# Swapping side chains on a minibinder for a putative Se/S carrier domain

The starting design is a helical minibinder of 94 residues, set against a putative Se/S carrier protein-like domain-containing protein from Chloroflexota.

Target sequence: MAKTFSVLLFHTSSHAIRAEKLLEEKGTACKLIPVPRHLSSDCGVCVRVRRQDRDKAEKLLEGAGVEVVEVHDL

Starting binder: SDEELVKELLEAFKDYLEDFLKEYKVEISKDIINNFELVVRISKKNGIDPNSPTFLDVALVNIHYFAKHGKPASEDFIIQVVENYKERELKKLQ

This is the structural model for those sequences.
Amino acid sequence: MAKTFSVLLFHTSSHAIRAEKLLEEKGTACKLIPVPRHLSSDCGVCVRVRRQDRDKAEKLLEGAGVEVVEVHDL
Amino acid sequence: SDEELVKELLEAFKDYLEDFLKEYKVEISKDIINNFELVVRISKKNGIDPNSPTFLDVALVNIHYFAKHGKPASEDFIIQVVENYKERELKKLQ
């Protein structure tokens, strides 16, 4: 079954906020959402992207020095 | 009342707030203060000390939401964020 979204987890809310801003600046659709309750994270928010954009989003954030702690497909 | 605590917390976060608010061209208003009071109340109800580093994360998310969208986050959004941080704190005790 195909997953629709992926969520990117971060160490802190500041990391998640910076990630959302960077992805939007680079034209990648994303949204800052509360971490889904079935997931565990040090940070209570995460960035949701379309599943098809997952790998691109990871590369963009890596290139900008924003560490992604975990990635989960929803 | 929580109003005095909120004023102290807003002053403590001043440098973060000014950079965020300037970037989004948003001024501190009664709406931001009232929404921040709600965040403080929900955080305290869920065992998050407003003077803790964990509250900083909660506060930054709320202020960012307001600055970006021009309106307060919903109570449901705030509750979900606070509950996630409460779960994180409980796991640190285990």
């Amino acid at each position: 079954m195909a997953k629709t979204f992926s969520v990117l987890l971060f160490h802190t809310s500041s990391h998640a906020i910076r990630a959302e801003k960077l992805l939007e600046e680079k034209g990648t659709a994303c949204k800052l959402i509360p971490v889904p309750r079935h997931l565990s994270s040090d940070c209570g928010v995460c960035v949701r992207v379309r599943r098809q954009d997952r790998d691109k989003a990871e590369k963009l954030l890596e290139g900008a020095g924003v560490e992604v702690v975990e990635v989960h497909d929803l | 009342s929580d109003e005095e605590l909120v004023k102290e917390l807003l002053e403590a976060f001043k440098d973060y707030l000014e950079d965020f608010l300037k970037e989004y061209k948003v001024e501190i208003s009664k709406d931001i203060i009232n929404n921040f009071e709600l965040v403080v109340r929900i955080s305290k109800k869920n065992g998050i000390d407003p003077n803790s580093p964990t509250f900083l994360d909660v506060a930054l998310v709320n202020i960012h939401y307001f600055a970006k969208h021009g309106k307060p986050a919903s109570e449901d959004f705030i509750i979900q964020v606070v509950e996630n941080y409460k779960e994180r704190e409980l796991k640190k005790l285990q």

The binder's first and third helices rest on a target helix, with F20 and H64 against the target's I17, and K68 paired with its E20 and E24. The fourth helix covers the target's P34 and V45 and follows its loop from S40 to G44.

Every structure and outcome here is an in silico prediction, not a measurement. Each mutant is built on the best design so far, the baseline, and compared with it.

## 1. F20N + Q80L + E83Y + R88L

This mutant is a far poorer predicted binder, with no reliable pose. In the baseline, F20 and Q80 lie against the target's I17 and P34, while E83 and R88 hydrogen-bond to its R37 and D42. With all of these altered together, no single swap can be blamed.

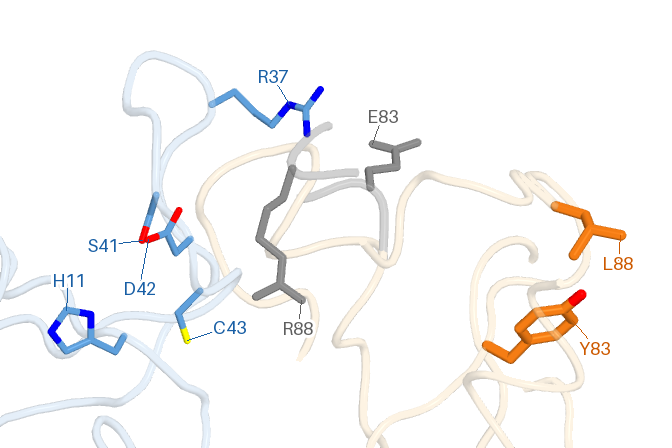
R88L and E83Y, overlaid on the earlier pose near target R37 and S41 to C43, with old side chains gray, new ones orange and target residues blue. These views use one predicted model apiece and draw its polar contacts as dashes; the description keeps to bonds found in a majority of the models.

## 2. K91R

K91R is predicted to be helpful and becomes the baseline. Lysine hydrogen-bonds to the target's S40. Arginine keeps that bond, adds one to the S41 backbone and forms a salt bridge with D42. Its broad guanidinium group probably suits this polar loop because it can serve several partners at once.

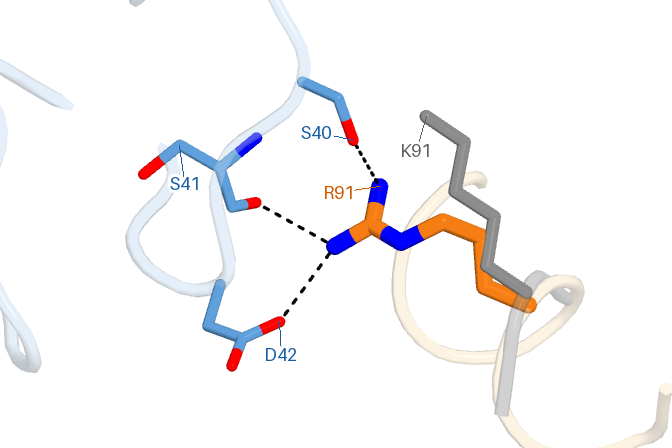
K91R beside target S40, S41 and D42.

## 3. Y24V + D57H + H64R + Q80W

Together these are predicted to be very harmful, and the binder finds no dependable placement. Y24 and D57 only graze the target, but H64 rests on its I17 and hydrogen-bonds to its E20, and Q80 meets its P34. The larger arginine and tryptophan may crowd those sites.

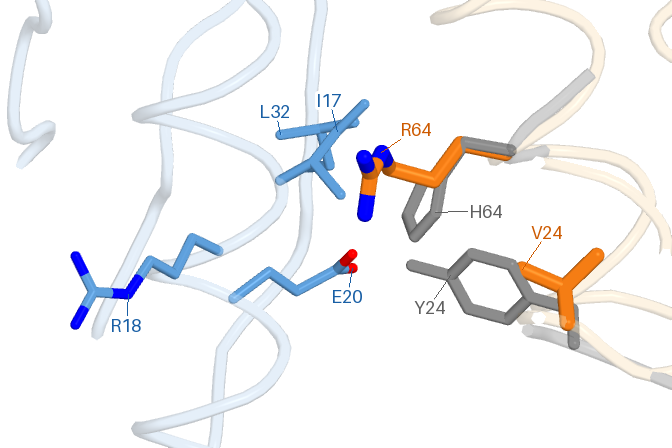
H64R and Y24V, overlaid on the earlier pose near target I17, R18, E20 and L32.

## 4. E83D

The E83D mutant is a poorer predicted binder. The swap keeps the negative charge on a shorter side chain. Both residues only brush the target's R37 here, so the contacts do not explain the drop.

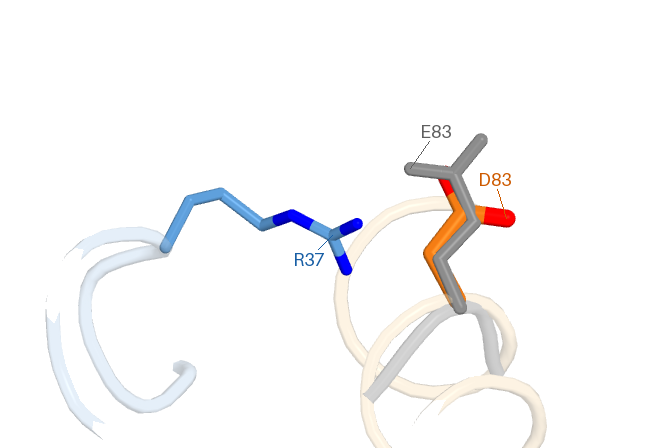
E83D beside target R37.

## 5. L60K + N84S

This pair is predicted to be harmless but no help, so the baseline stays. Binder position 60 trades packing on the target's S14 and I17 for a hydrogen bond to S14. S84 keeps asparagine's bond to the target's G44 backbone but loses the one to V35, which the binder's R88 picks up. Other contacts shift too, and gains and losses may roughly cancel.

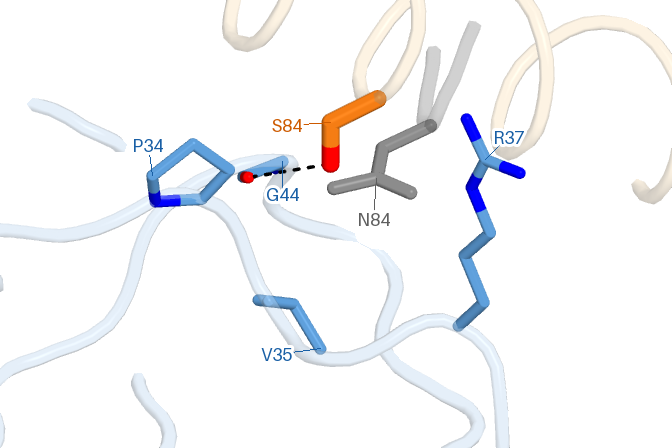
N84S near target P34, V35, R37 and G44.

## 6. E83L + N84L

The double leucine mutant is a much poorer predicted binder and has no trustworthy pose. E83 contributes little direct contact, but N84 hydrogen-bonds to the target backbone at V35 and G44. Leucine cannot make such bonds, a plausible cause, though N84L is not tested alone.

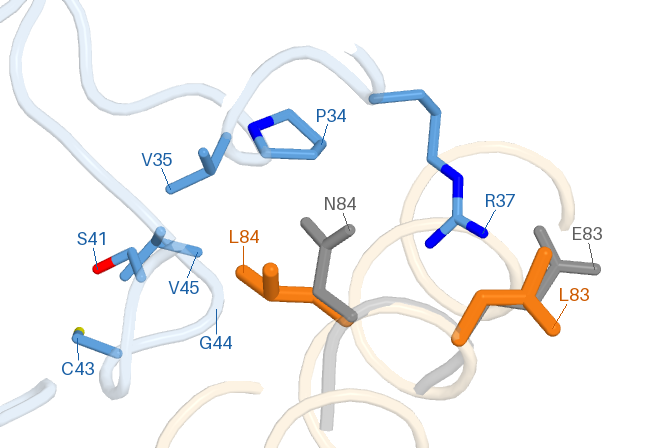
N84L and E83L, overlaid on the earlier pose near target P34, V35, R37 and G44.

## 7. Y16E + S43A + L56F + Y85N

These swaps are predicted to be harmful. Only Y85 has steady target contacts, covering C43 and G44 and hydrogen-bonding to the G44 backbone. The smaller asparagine hardly reaches G44, and the binder's R91 loses its salt bridge to D42. Removing the ring is the likeliest cause, despite new contacts with the target's K21 and R37.

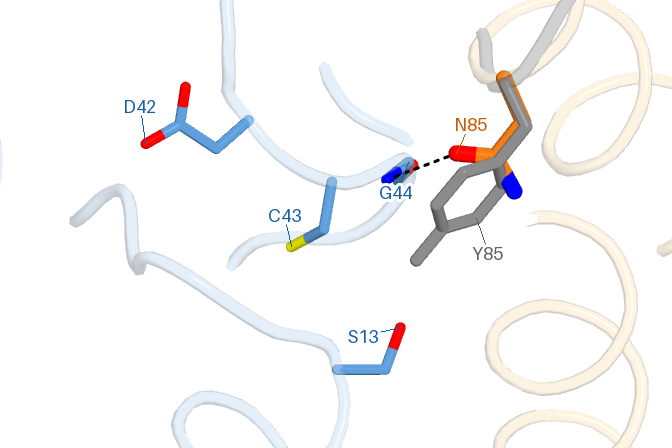
Y85N near target D42, C43 and G44.

## 8. L60F + V61A + F77W + R88L

The result is a poorer predicted binder. F60 loses leucine's packing on the target's S14 and I17, and A61 nearly loses V45. W77 still sits on the target's P34, while L88 lies against D42 and C43 without arginine's backbone hydrogen bond. Thinner packing from the third helix may be responsible, though the binder's R91 also loses its salt bridge.

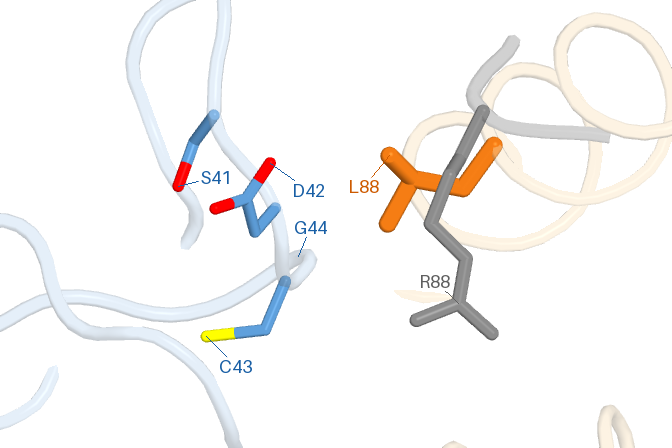
R88L beside target S41 to G44.

## 9. R91Y

On its own, R91Y is predicted to be strongly harmful. Arginine engages the target's S40, S41 and D42, whereas tyrosine makes no lasting contact, and small gains elsewhere do not compensate. The loop appears to favor a flexible, positive side chain, as lysine and arginine both provide.

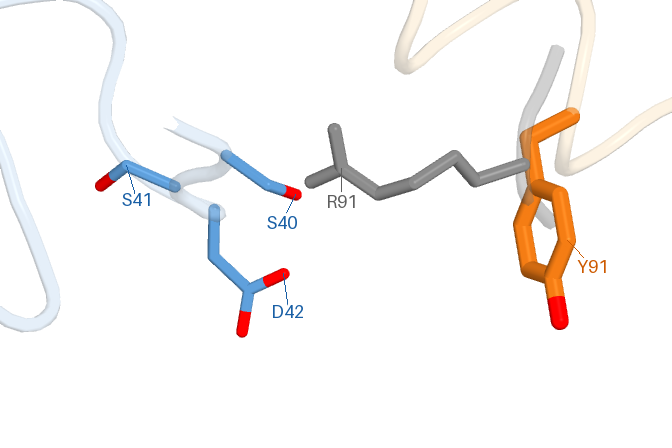
R91Y beside target S40, S41 and D42.

## 10. K68V

This single swap gives a far poorer predicted binder, without a credible pose. K68 lies along the target's E20 and forms a salt bridge with its E24. Valine is short and uncharged, so this acidic patch probably needs lysine's reach, its charge or both.

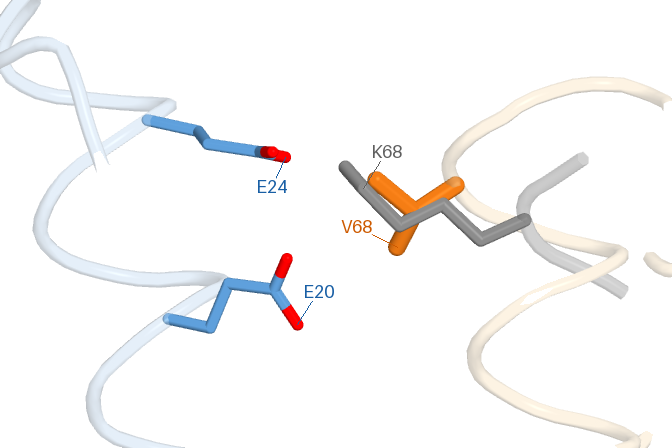
K68V, overlaid on the earlier pose near target E20 and E24.

## 11. D57E + R88I

This mutant is a better predicted binder and takes over as the baseline. D57 only skims the target's S13, but the longer glutamate hydrogen-bonds to both its side chain and backbone. I88 gives up arginine's bond to the target's D42 backbone and nestles against S41, D42 and C43. The binder's R91 lets go of S40. Extra reach and broader packing could each help, and their effects are not separated.

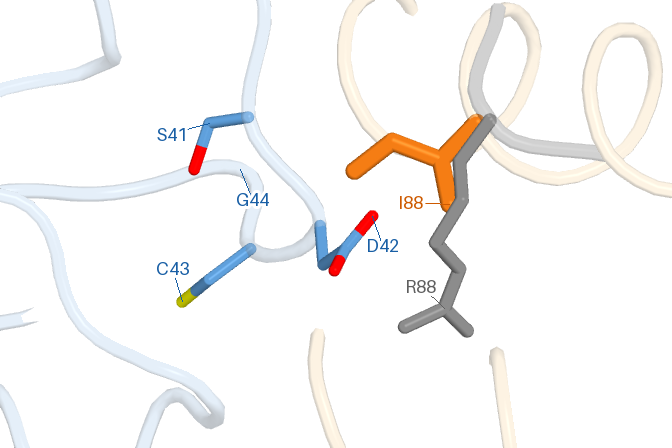
R88I beside target S41 to G44.

## 12. N35H + V40A + S52A + A67S

The combination is predicted to be harmful. None of these binder positions holds a target contact before or after, although the binder's E23 loses its salt bridge to the target's K21. An indirect effect on the binder's fold is possible, but the contacts offer little explanation.

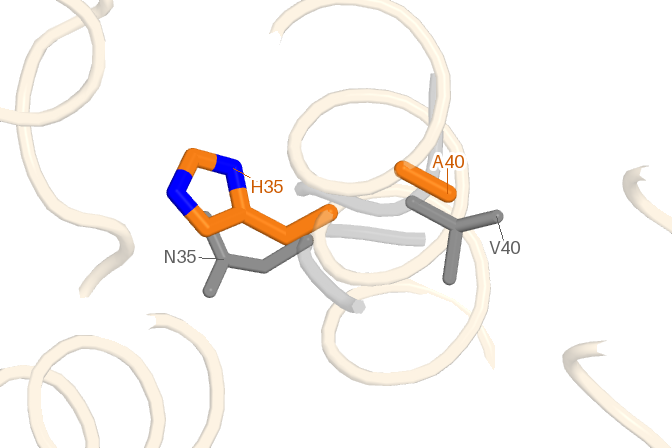
N35H and V40A, with no target residue close enough to draw.

## 13. V81E + R91L

These two make a much poorer predicted binder that settles into no convincing pose. V81 sits on the target's nonpolar P34 and V45, where a charge would be costly to bury. Leucine cannot reproduce R91's polar bonds to the target's S41 and D42. Either change could be enough.

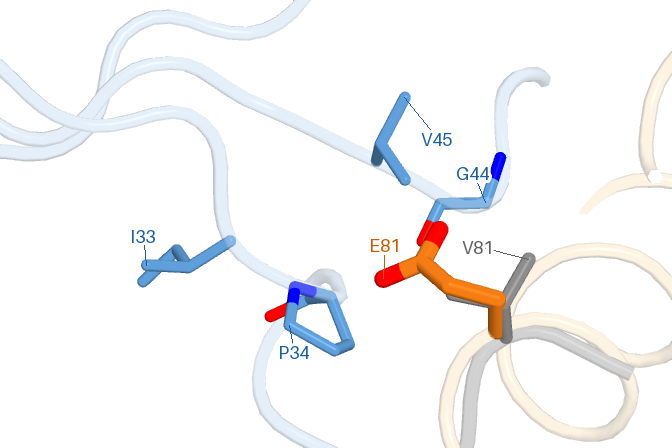
V81E, overlaid on the earlier pose near target I33, P34, G44 and V45.

## 14. F77Y + V81F + I88R + R91H

This set is predicted to be severely harmful, leaving the pose uncertain. It alters the binder's packing on the target's P34 and V45 and its hold on the S41 to C43 loop. Arginine at 88 is tolerated in earlier baselines, so a bulky F81 or a short H91 seems a likelier cause.

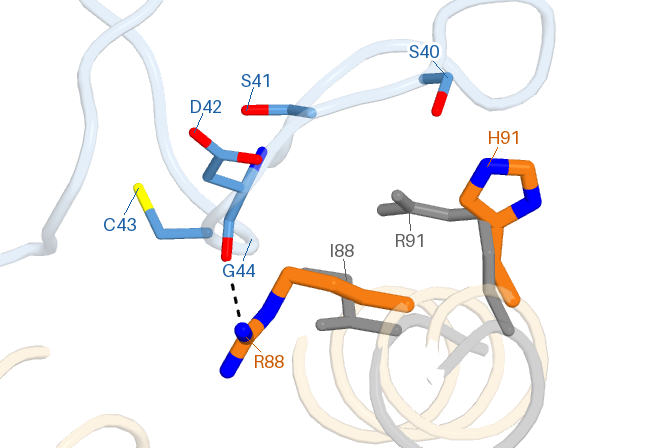
I88R and R91H near target S40 to G44.

## 15. E57F

E57F is a far poorer predicted binder, with no well-defined placement. Phenylalanine cannot make glutamate's hydrogen bonds to the target's S13. Since aspartate holds a pose with little contact here, the ring's bulk or nonpolar character probably matters too.

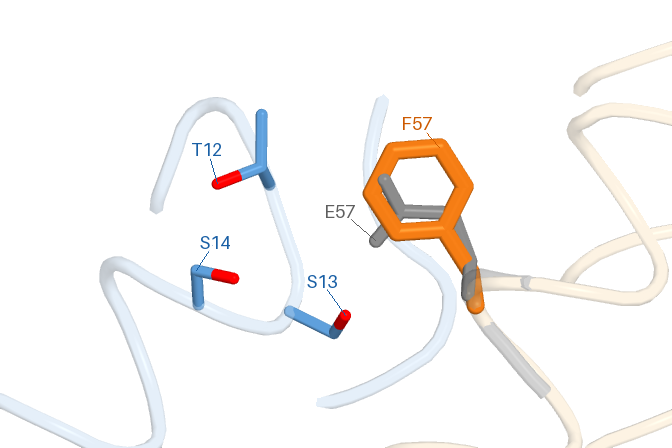
E57F, overlaid on the earlier pose near target T12, S13 and S14.

## 16. A67S

A67S is predicted to be harmless, with no real gain, and is not kept. Neither residue has a steady target contact. The salt bridge from binder E23 to target K21 disappears, as in mutant 12, suggesting that neither this loss nor A67S alone explains that earlier drop.

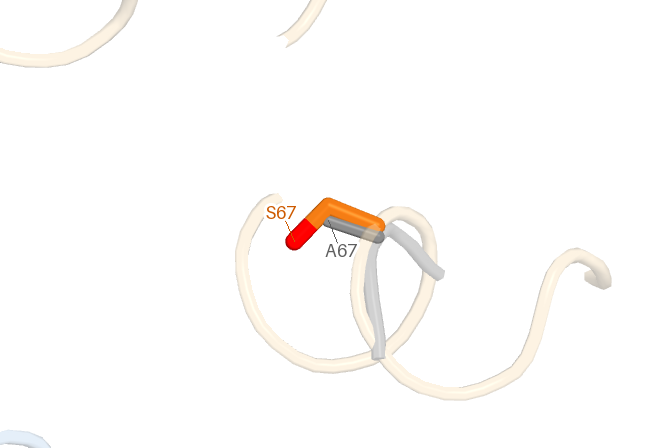
A67S, with no target residue close enough to draw.

## 17. A12K + Y16E + Y24F + E37A

This mutant is a better predicted binder and becomes the baseline. Binder positions 12, 16 and 37 make no steady target contact. Y24 has none either, but F24 packs against the target's S14, I17, R18 and K21. The binder's E23 switches its salt bridge from K21 to R18, and E83 loses one with R37. Dropping the hydroxyl may let the ring settle onto the target helix, though Y24F is not tested alone.

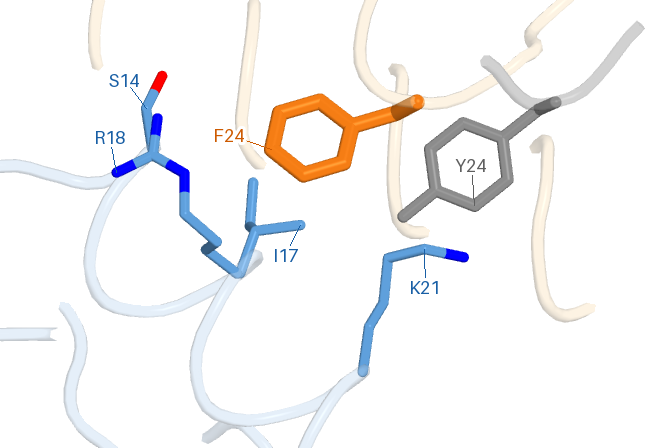
Y24F near target S14, I17, R18 and K21, with the old binder overlaid on the new pose.

## What the predictions favor

The best design overall carries A12K + Y16E + Y24F + E37A + D57E + R88I + K91R. It is a far better predicted binder than the start, with a confidently modelled interface.

Final binder: SDEELVKELLEKFKDELEDFLKEFKVEISKDIINNFALVVRISKKNGIDPNSPTFLEVALVNIHYFAKHGKPASEDFIIQVVENYKEIELRKLQ

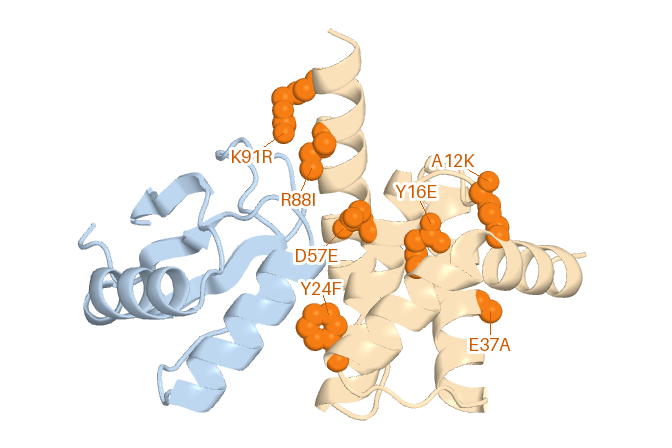
The final complex, with the target pale blue, the binder pale orange and side chains changed from the start as orange spheres.

Along the target helix, the predictions favor rings around I17, supplied by the binder's F20, F24 and H64, with charged partners on either side: binder E57 for target S13, and binder K68 for target E20 and E24. The target's P34 and V45 suit nonpolar cover from the binder's V61, F77 and V81.

At the target's S40 to G44 loop, the favored binder residues are a small hydrogen-bonding side chain at 84, tyrosine at 85, isoleucine at 88 and arginine at 91. The arginine is favored even though it retains only its S41 backbone bond in the final model.

Single swaps argue against valine at binder position 68, aromatic rings at 57 or 91, and aspartate at 83. Combined swaps suggest, less firmly, avoiding charge or bulk at 81, leucine at 84 and a small side chain at 85.